Biochemist: Which surface does the nanobody cover on this KTSC domain-containing protein from Pedobacter agri?

The target sequence is MKNYQLTITVGTDNRKFDLAEYMFHDGERCKYHVFENGILLAAFVPDHHNFLQLCKNPGHLDDDLVDLLADSLESHIPPIPKVI

The starting nanobody is DVQLVESGGGSVQAGGSLRLSCAASGRTSSIKIMAWFRQAPGKEREFVVAIKLSSGRTSYADSVKGRFTISVDNAKDTVYLQMNSLKPEDTAVYYCAADRRHPPGFGEYLYWGLGTQVTVSS

Predicted starting complex, target first:
């Protein structure tokens, strides 16, 4: 498991998110978990287009914030490998 | 609640260019991803390109990289496919597809157009 921190502008606020990246052998299907202040908000998994898909939404985030998080993650982490 | 209409298909000689359009109408503000697929006679439908509307991020099939370019208008309800250096193997019906959310697989988009024929002669 690897940990990263991101600062993302949401509206007028700069919010800090913690990202946990899980490896296949960690027993976790959702590759990326996004936390804010220790609370799990959402998790993502790469699709066939190498775009991040919403996997879990315990924070009940709306579509706009989900898109913003997914897009920000895609721009900050290494290129997501294609899944065959 | 979303309709997709392709246009711009036609016949061209190998090495030529065509530009396809896909106009979305209805409840288009909910669309998150738009894509092009194609199906040649006797073959399965294959993925060509997708674009994520929120970021403009694209994903191209290897067979079309460097030759095809997807773009979207400012209103994000029309996508274009610029096809350059066309080959006879690009001959197919081209379909526009769209989805409100992350599709689970390549061919599992929610909305589809009826297609536009592209024919590339030797």

Structural biologist: It covers a stretch of strands with a histidine-bearing loop, and an acidic helix alongside. All structures and outcomes here are computed, with no binding measurements behind them. Numbering is sequential along each chain, not by an antibody scheme. Each design is compared with the template, the best one so far.

Biochemist: What does the nanobody substitution S59D do in CDR2?

Structural biologist: S59 lies against target H49 and F51, hydrogen-bonding to the H49 backbone. The change is predicted to be helpful and gives the new template. Aspartate touches both rings, hydrogen-bonds to H49 and adds a salt bridge to target K82, the likely source of the gain.

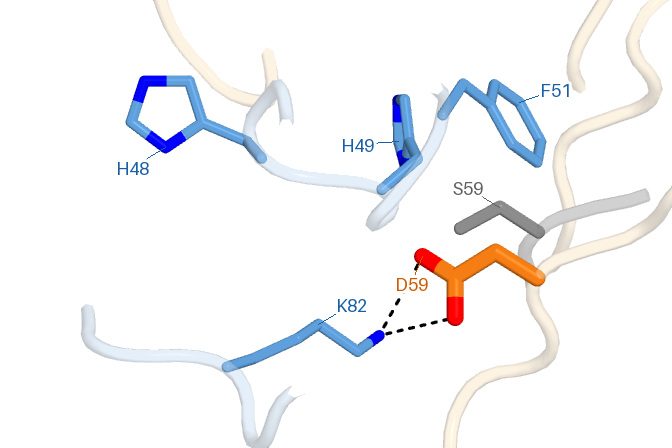
S59D near target H48, H49, F51 and K82, with the old side chain gray, the new one orange and target residues blue. Dashes in these pictures mark polar contacts in a single prediction; the text goes by what most predictions agree on, which may be fewer bonds.

Biochemist: And S54R, in the same loop?

Structural biologist: S54 touches target D67 and hydrogen-bonds to D71. Arginine is predicted to be harmful, although it keeps the D67 contact and forms a salt bridge with D71. Perhaps a short hydrogen bond suits this spot better than a long, flexible side chain.

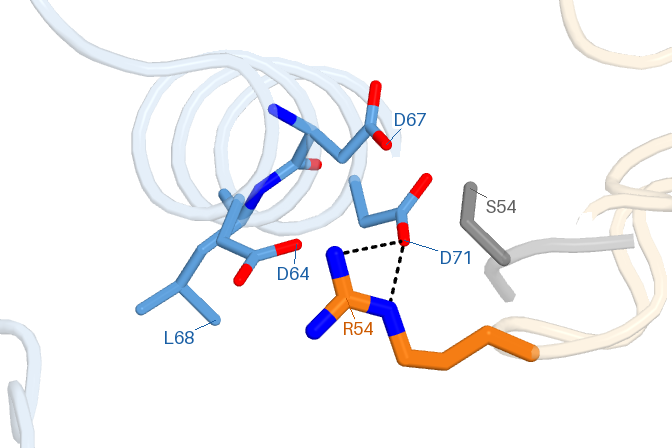
S54R beside target D64, D67, L68 and D71.

Biochemist: What about A50L?

Structural biologist: A50, in CDR2, rests against target H49. This substitution is predicted to be harmful. Leucine also reaches target F51, but nanobody I33 loses F51 and Y109 loses its hydrogen bond to H49, which suggests crowding.

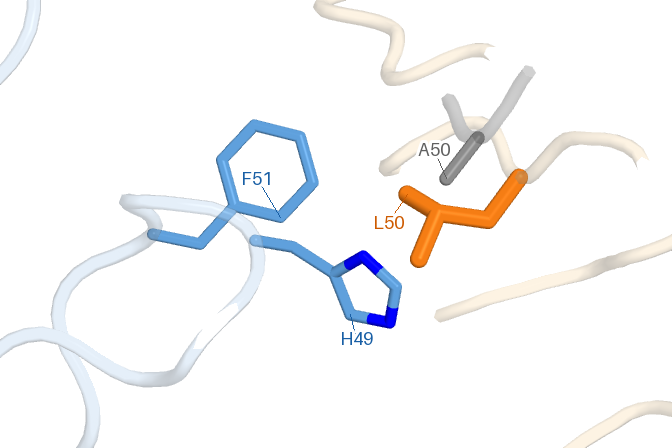
A50L with target H49 and F51.

Biochemist: How does S54R+D59Y+F106L fare?

Structural biologist: S54 meets target D67 and D71, D59 meets H49, F51 and K82, and F106 in CDR3 leans on H48 and H49. The combination is predicted to be very harmful, with no reliable placement of the nanobody. S54R is unfavorable alone and tyrosine cannot form the K82 salt bridge, but the blame cannot be apportioned.

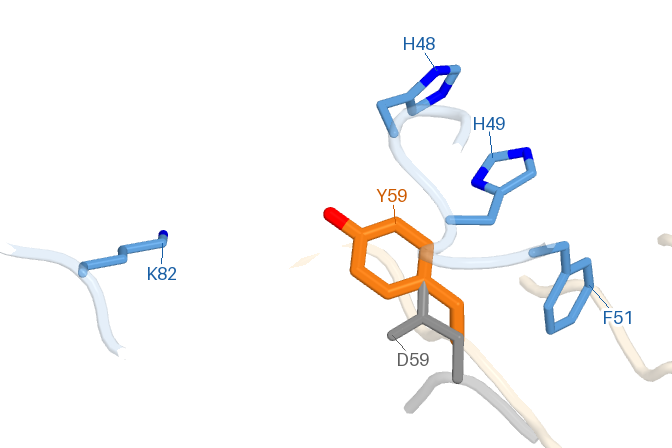
D59Y with target H48, H49, F51 and K82.

Biochemist: What happens with G105S?

Structural biologist: G105, in CDR3, only grazes target H48. Serine is predicted to be harmless, and the template stays. Its contact is just as faint, so there seems to be room but little to gain.

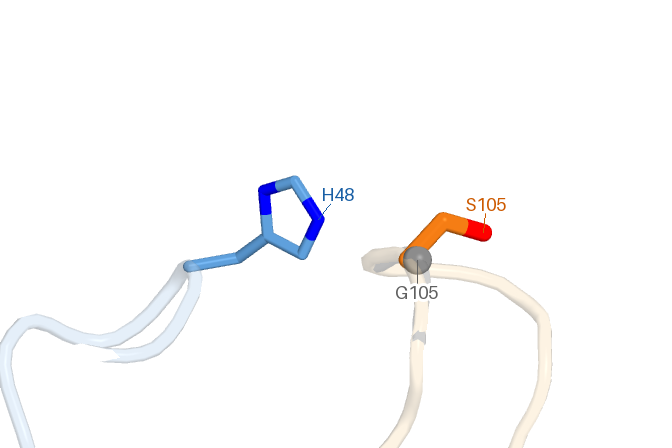
G105S next to target H48.

Biochemist: And I51Y+D99N+H102V?

Structural biologist: I51 in CDR2 brushes target F51. In CDR3, D99 has no lasting contact, while H102 hydrogen-bonds to target D47 and lies against D47, F51 and Q53. The set is predicted to be helpful, and all three enter the template. Y51 and N99 have no stable contact, and V102 just skims Q53. Nanobody F106 loses target H48, but K32 gains a salt bridge to target D63. Removing D99's charge may suit an acidic target, though no single substitution can be credited.

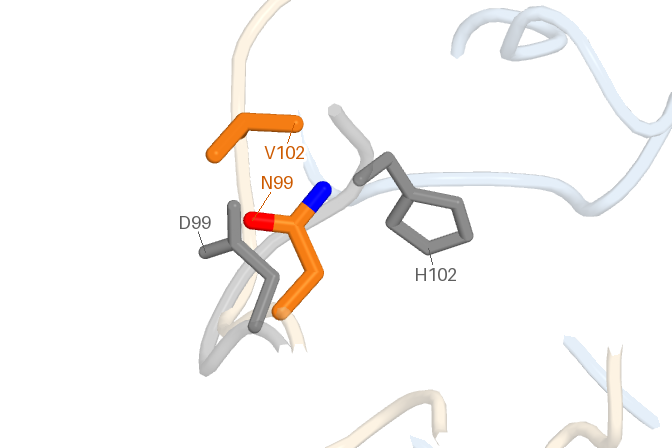
H102V and D99N, with the old binder laid onto the new pose and no target residue close enough to draw.

Biochemist: What does D59M do?

Structural biologist: D59 now touches and hydrogen-bonds to target H49, and pairs with K82. Methionine is predicted to be harmful. It keeps only the packing against H49, and the nanobody shifts, gaining some contacts and losing others, including K32's bridge to target D63. The carboxylate probably helps fix the pose.

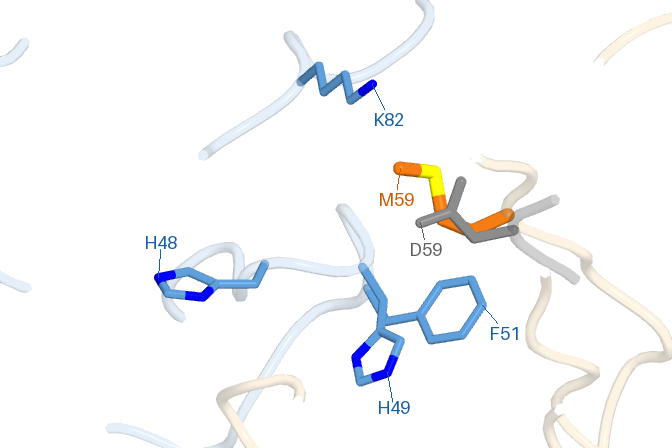
D59M among target H48, H49, F51 and K82.

Biochemist: How about A50V+R101Q+Y109R?

Structural biologist: A50 and Y109 both touch target H49, Y109 with a hydrogen bond. R101, in CDR3, lies along target L54 and V66 and pairs with D67. Together the changes are predicted to be severely harmful. V50 adds contact with target F51, but Q101 merely brushes L54, R109 holds nothing consistently, and K32 loses target D63. Several anchors go at once, so no one loss can be singled out.

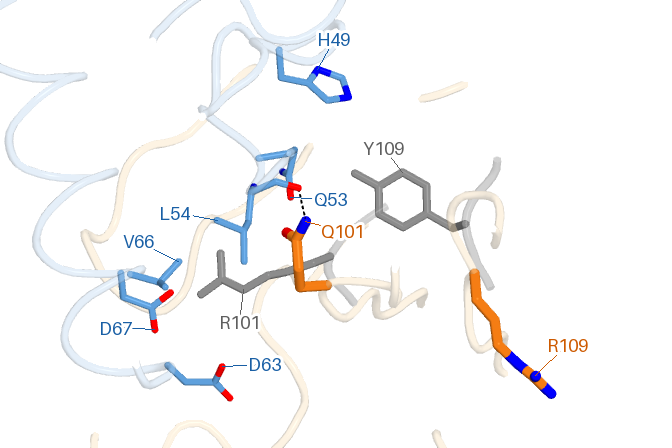
R101Q and Y109R with target H49, Q53, L54, D63, V66 and D67.

Biochemist: In CDR1, what does I33V do?

Structural biologist: I33 sits against target F51. Trimming it is predicted to be harmless, without improving on the template. Valine still reaches the ring, so the extra carbon appears dispensable.

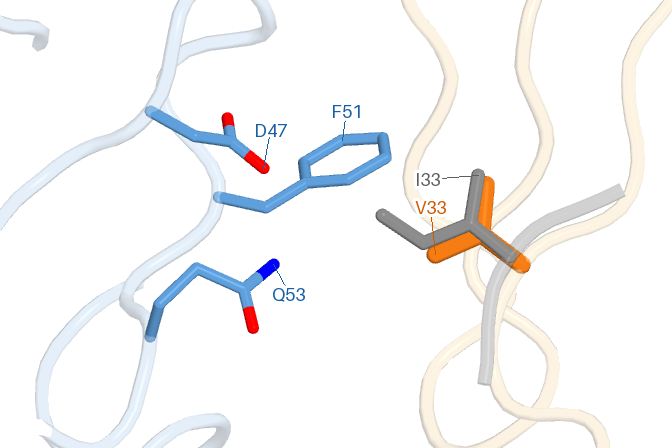
I33V near target D47, F51 and Q53.

Biochemist: And nearby I31L?

Structural biologist: I31 has no persistent contact with the target. Leucine is predicted to be harmless and is not carried forward. It makes no lasting contact either, which probably explains the indifference.

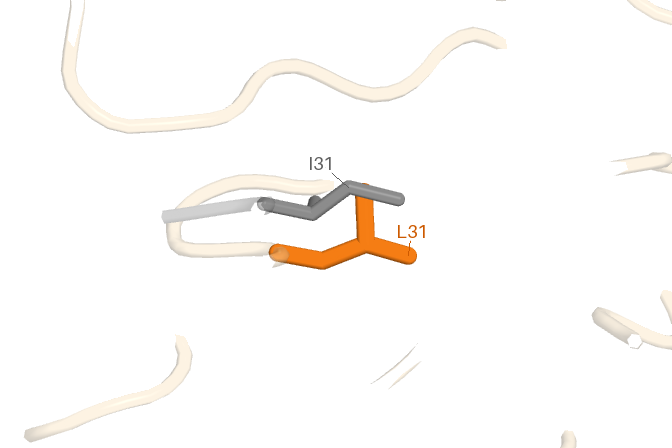
I31L, with no target residue near enough to draw.

Biochemist: Back in CDR2, what of S55M?

Structural biologist: S55 touches target D71. Methionine there is predicted to be strongly harmful. It still touches D71, while K32 loses its bridge to target D63. A long nonpolar chain may sit poorly beside a carboxylate, but the contacts do not fully explain so large a drop.

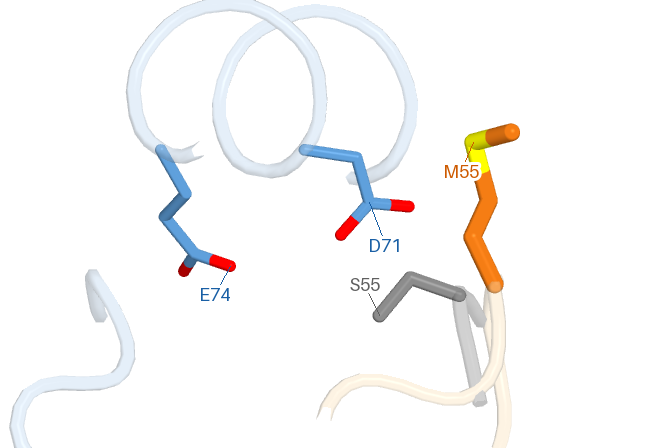
S55M beside target D71 and E74.

Biochemist: What comes of K52I?

Structural biologist: K52, in CDR2, lies against target F51 and E74 and forms salt bridges with D71 and E74. Its replacement is predicted to be very harmful, leaving no trustworthy pose. Lysine offers a carbon chain to the ring and a charged tip to both acids, and isoleucine lacks that reach and charge.

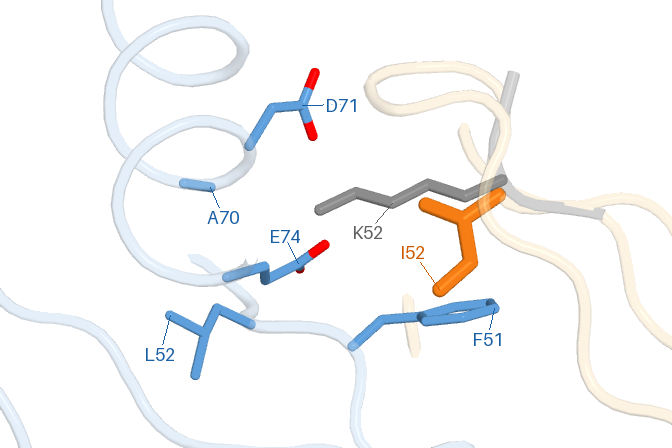
K52I, with the variant laid onto the earlier design's pose, near target F51, A70, D71 and E74.

Biochemist: And A50V by itself?

Structural biologist: A50 still rests on target H49. Valine alone is predicted to be harmful. Like leucine, it reaches target F51 while I33 loses that ring and Y109 loses its hydrogen bond to H49, again suggesting too little room. The drop is smaller than in the triple design, so R101Q, Y109R or both probably added to that one.

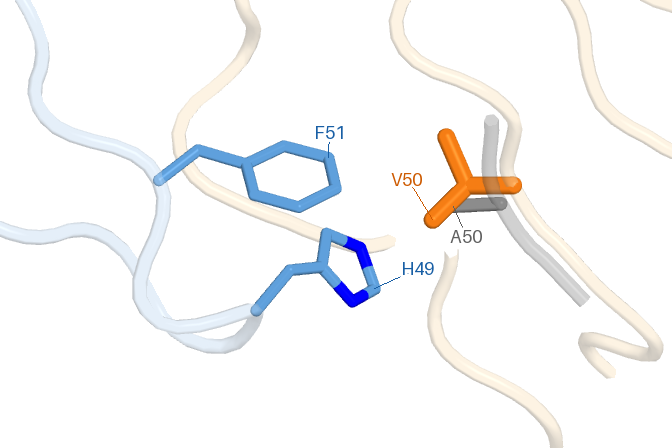
A50V with target H49 and F51.

Biochemist: What about D59Q?

Structural biologist: D59 has its hydrogen bond and packing with target H49, plus the K82 salt bridge. Glutamine is predicted to be markedly harmful. It bonds to the H49 backbone and touches H49 and F51, and A50 also gains F51, but the bridge is gone. Serine, methionine and glutamine all trail aspartate, pointing to the negative charge as what counts.

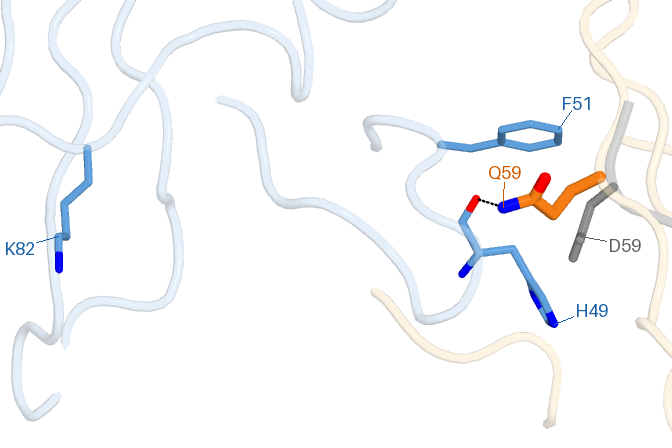
D59Q with target H49, F51 and K82.

Biochemist: How does K52R+R57F+T58I do in CDR2?

Structural biologist: K52 and R57 both lie against target F51 and E74 and pair with E74, and K52 also pairs with D71. T58 only skims F51. This design is predicted to be highly harmful, and no dependable pose emerges. Losing R57's charge or reshaping position 52 could disrupt the salt bridges, but these effects are not separated.

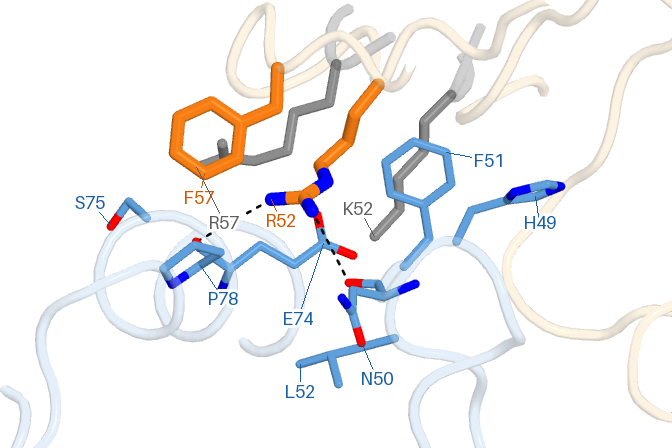
K52R and R57F near target H49, F51, L52 and E74.

Biochemist: And E108G, in CDR3?

Structural biologist: E108 makes no regular contact with the target. Glycine is predicted to be helpful, so this design becomes the template. G108 makes none either, but R57 gains a hydrogen bond to the backbone of target E74. The benefit seems indirect, perhaps from less negative charge or a more flexible loop.

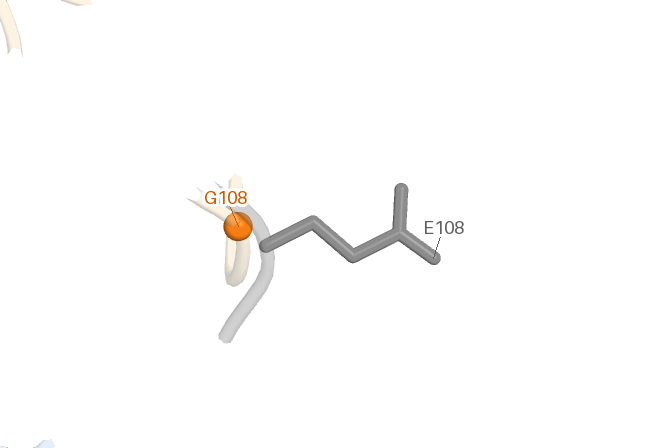
E108G, with no target residue within drawing range.

Biochemist: What does R101K do?

Structural biologist: R101 lies along target L54 and V66 and now pairs with both D63 and D67. Lysine is predicted to be very harmful. Only its bridge to D63 remains, and K32 loses its own bridge to that residue. Charge alone seems insufficient: arginine's broad, flat tip can probably span two acids while the side chain covers the nonpolar patch.

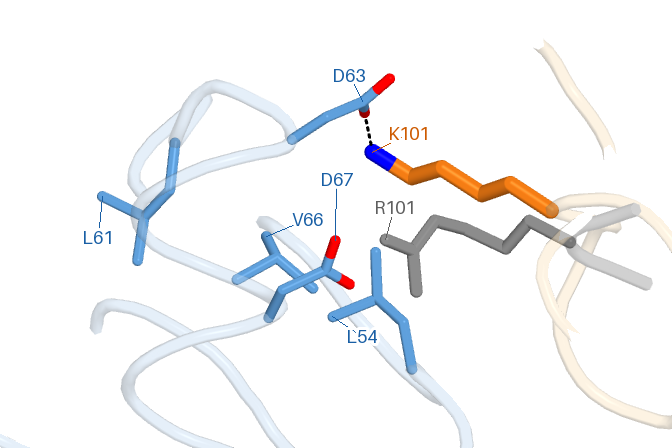
R101K among target L54, D63, V66 and D67.

Biochemist: And P104V?

Structural biologist: P104, in CDR3, touches target C55. Valine is predicted to be harmless, leaving the template in place. It keeps C55 and adds target V45, so either nonpolar residue seems to fit, with no clear reward for the added contact.

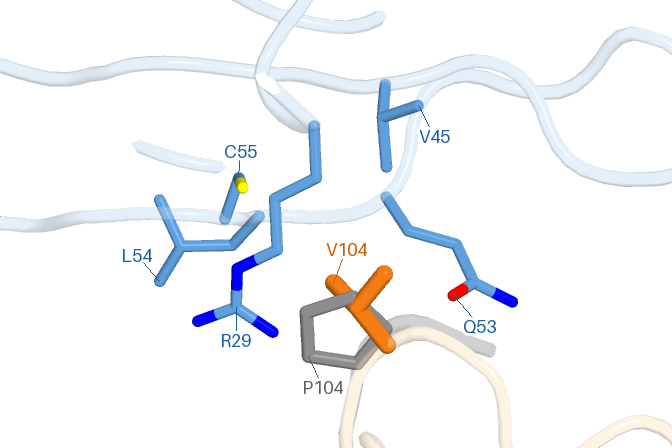
P104V near target V45, Q53, L54 and C55.

Biochemist: Which design is best overall, and what does this target want?

Structural biologist: The best carries I51Y+S59D+D99N+H102V+E108G. It is predicted to bind far better than the start, with moderate confidence in the interface.

Its sequence is DVQLVESGGGSVQAGGSLRLSCAASGRTSSIKIMAWFRQAPGKEREFVVAYKLSSGRTDYADSVKGRFTISVDNAKDTVYLQMNSLKPEDTAVYYCAANRRVPPGFGGYLYWGLGTQVTVSS

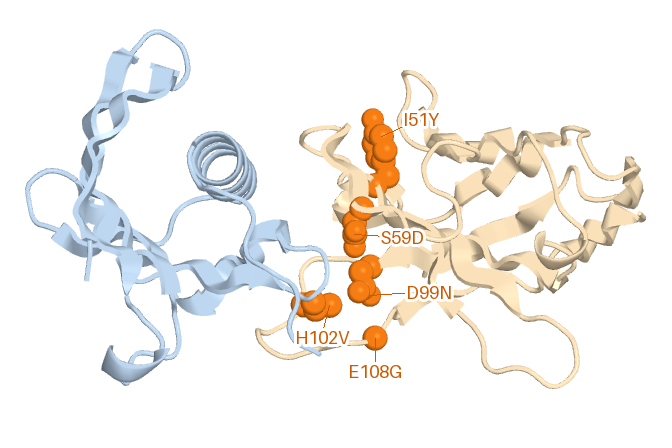
The final complex, with the target pale blue, the binder pale orange and side chains that differ from the start as orange spheres.

Structural biologist: The predictions favor positive side chains facing the target's acidic helix: nanobody K32 and R101 at D63 and D67, K52 at D71 and E74, and R57 at E74. Position 101 prefers arginine, which also covers target L54 and V66. The small, polar serines at 54 and 55 suit the spot beside target D71.

Around target H49 and F51, they favor aspartate at 59 to reach K82, alanine at 50, and isoleucine or valine at 33, with framework F47 touching H49 and Y109 hydrogen-bonding to it. Positions 31, 104 and 105 tolerate the modest changes tried, and shedding acidic residues that make no contact may help.

They argue against enlarging 50, 54 or 55, neutralizing 52 or 59, and treating lysine as a stand-in for arginine at 101.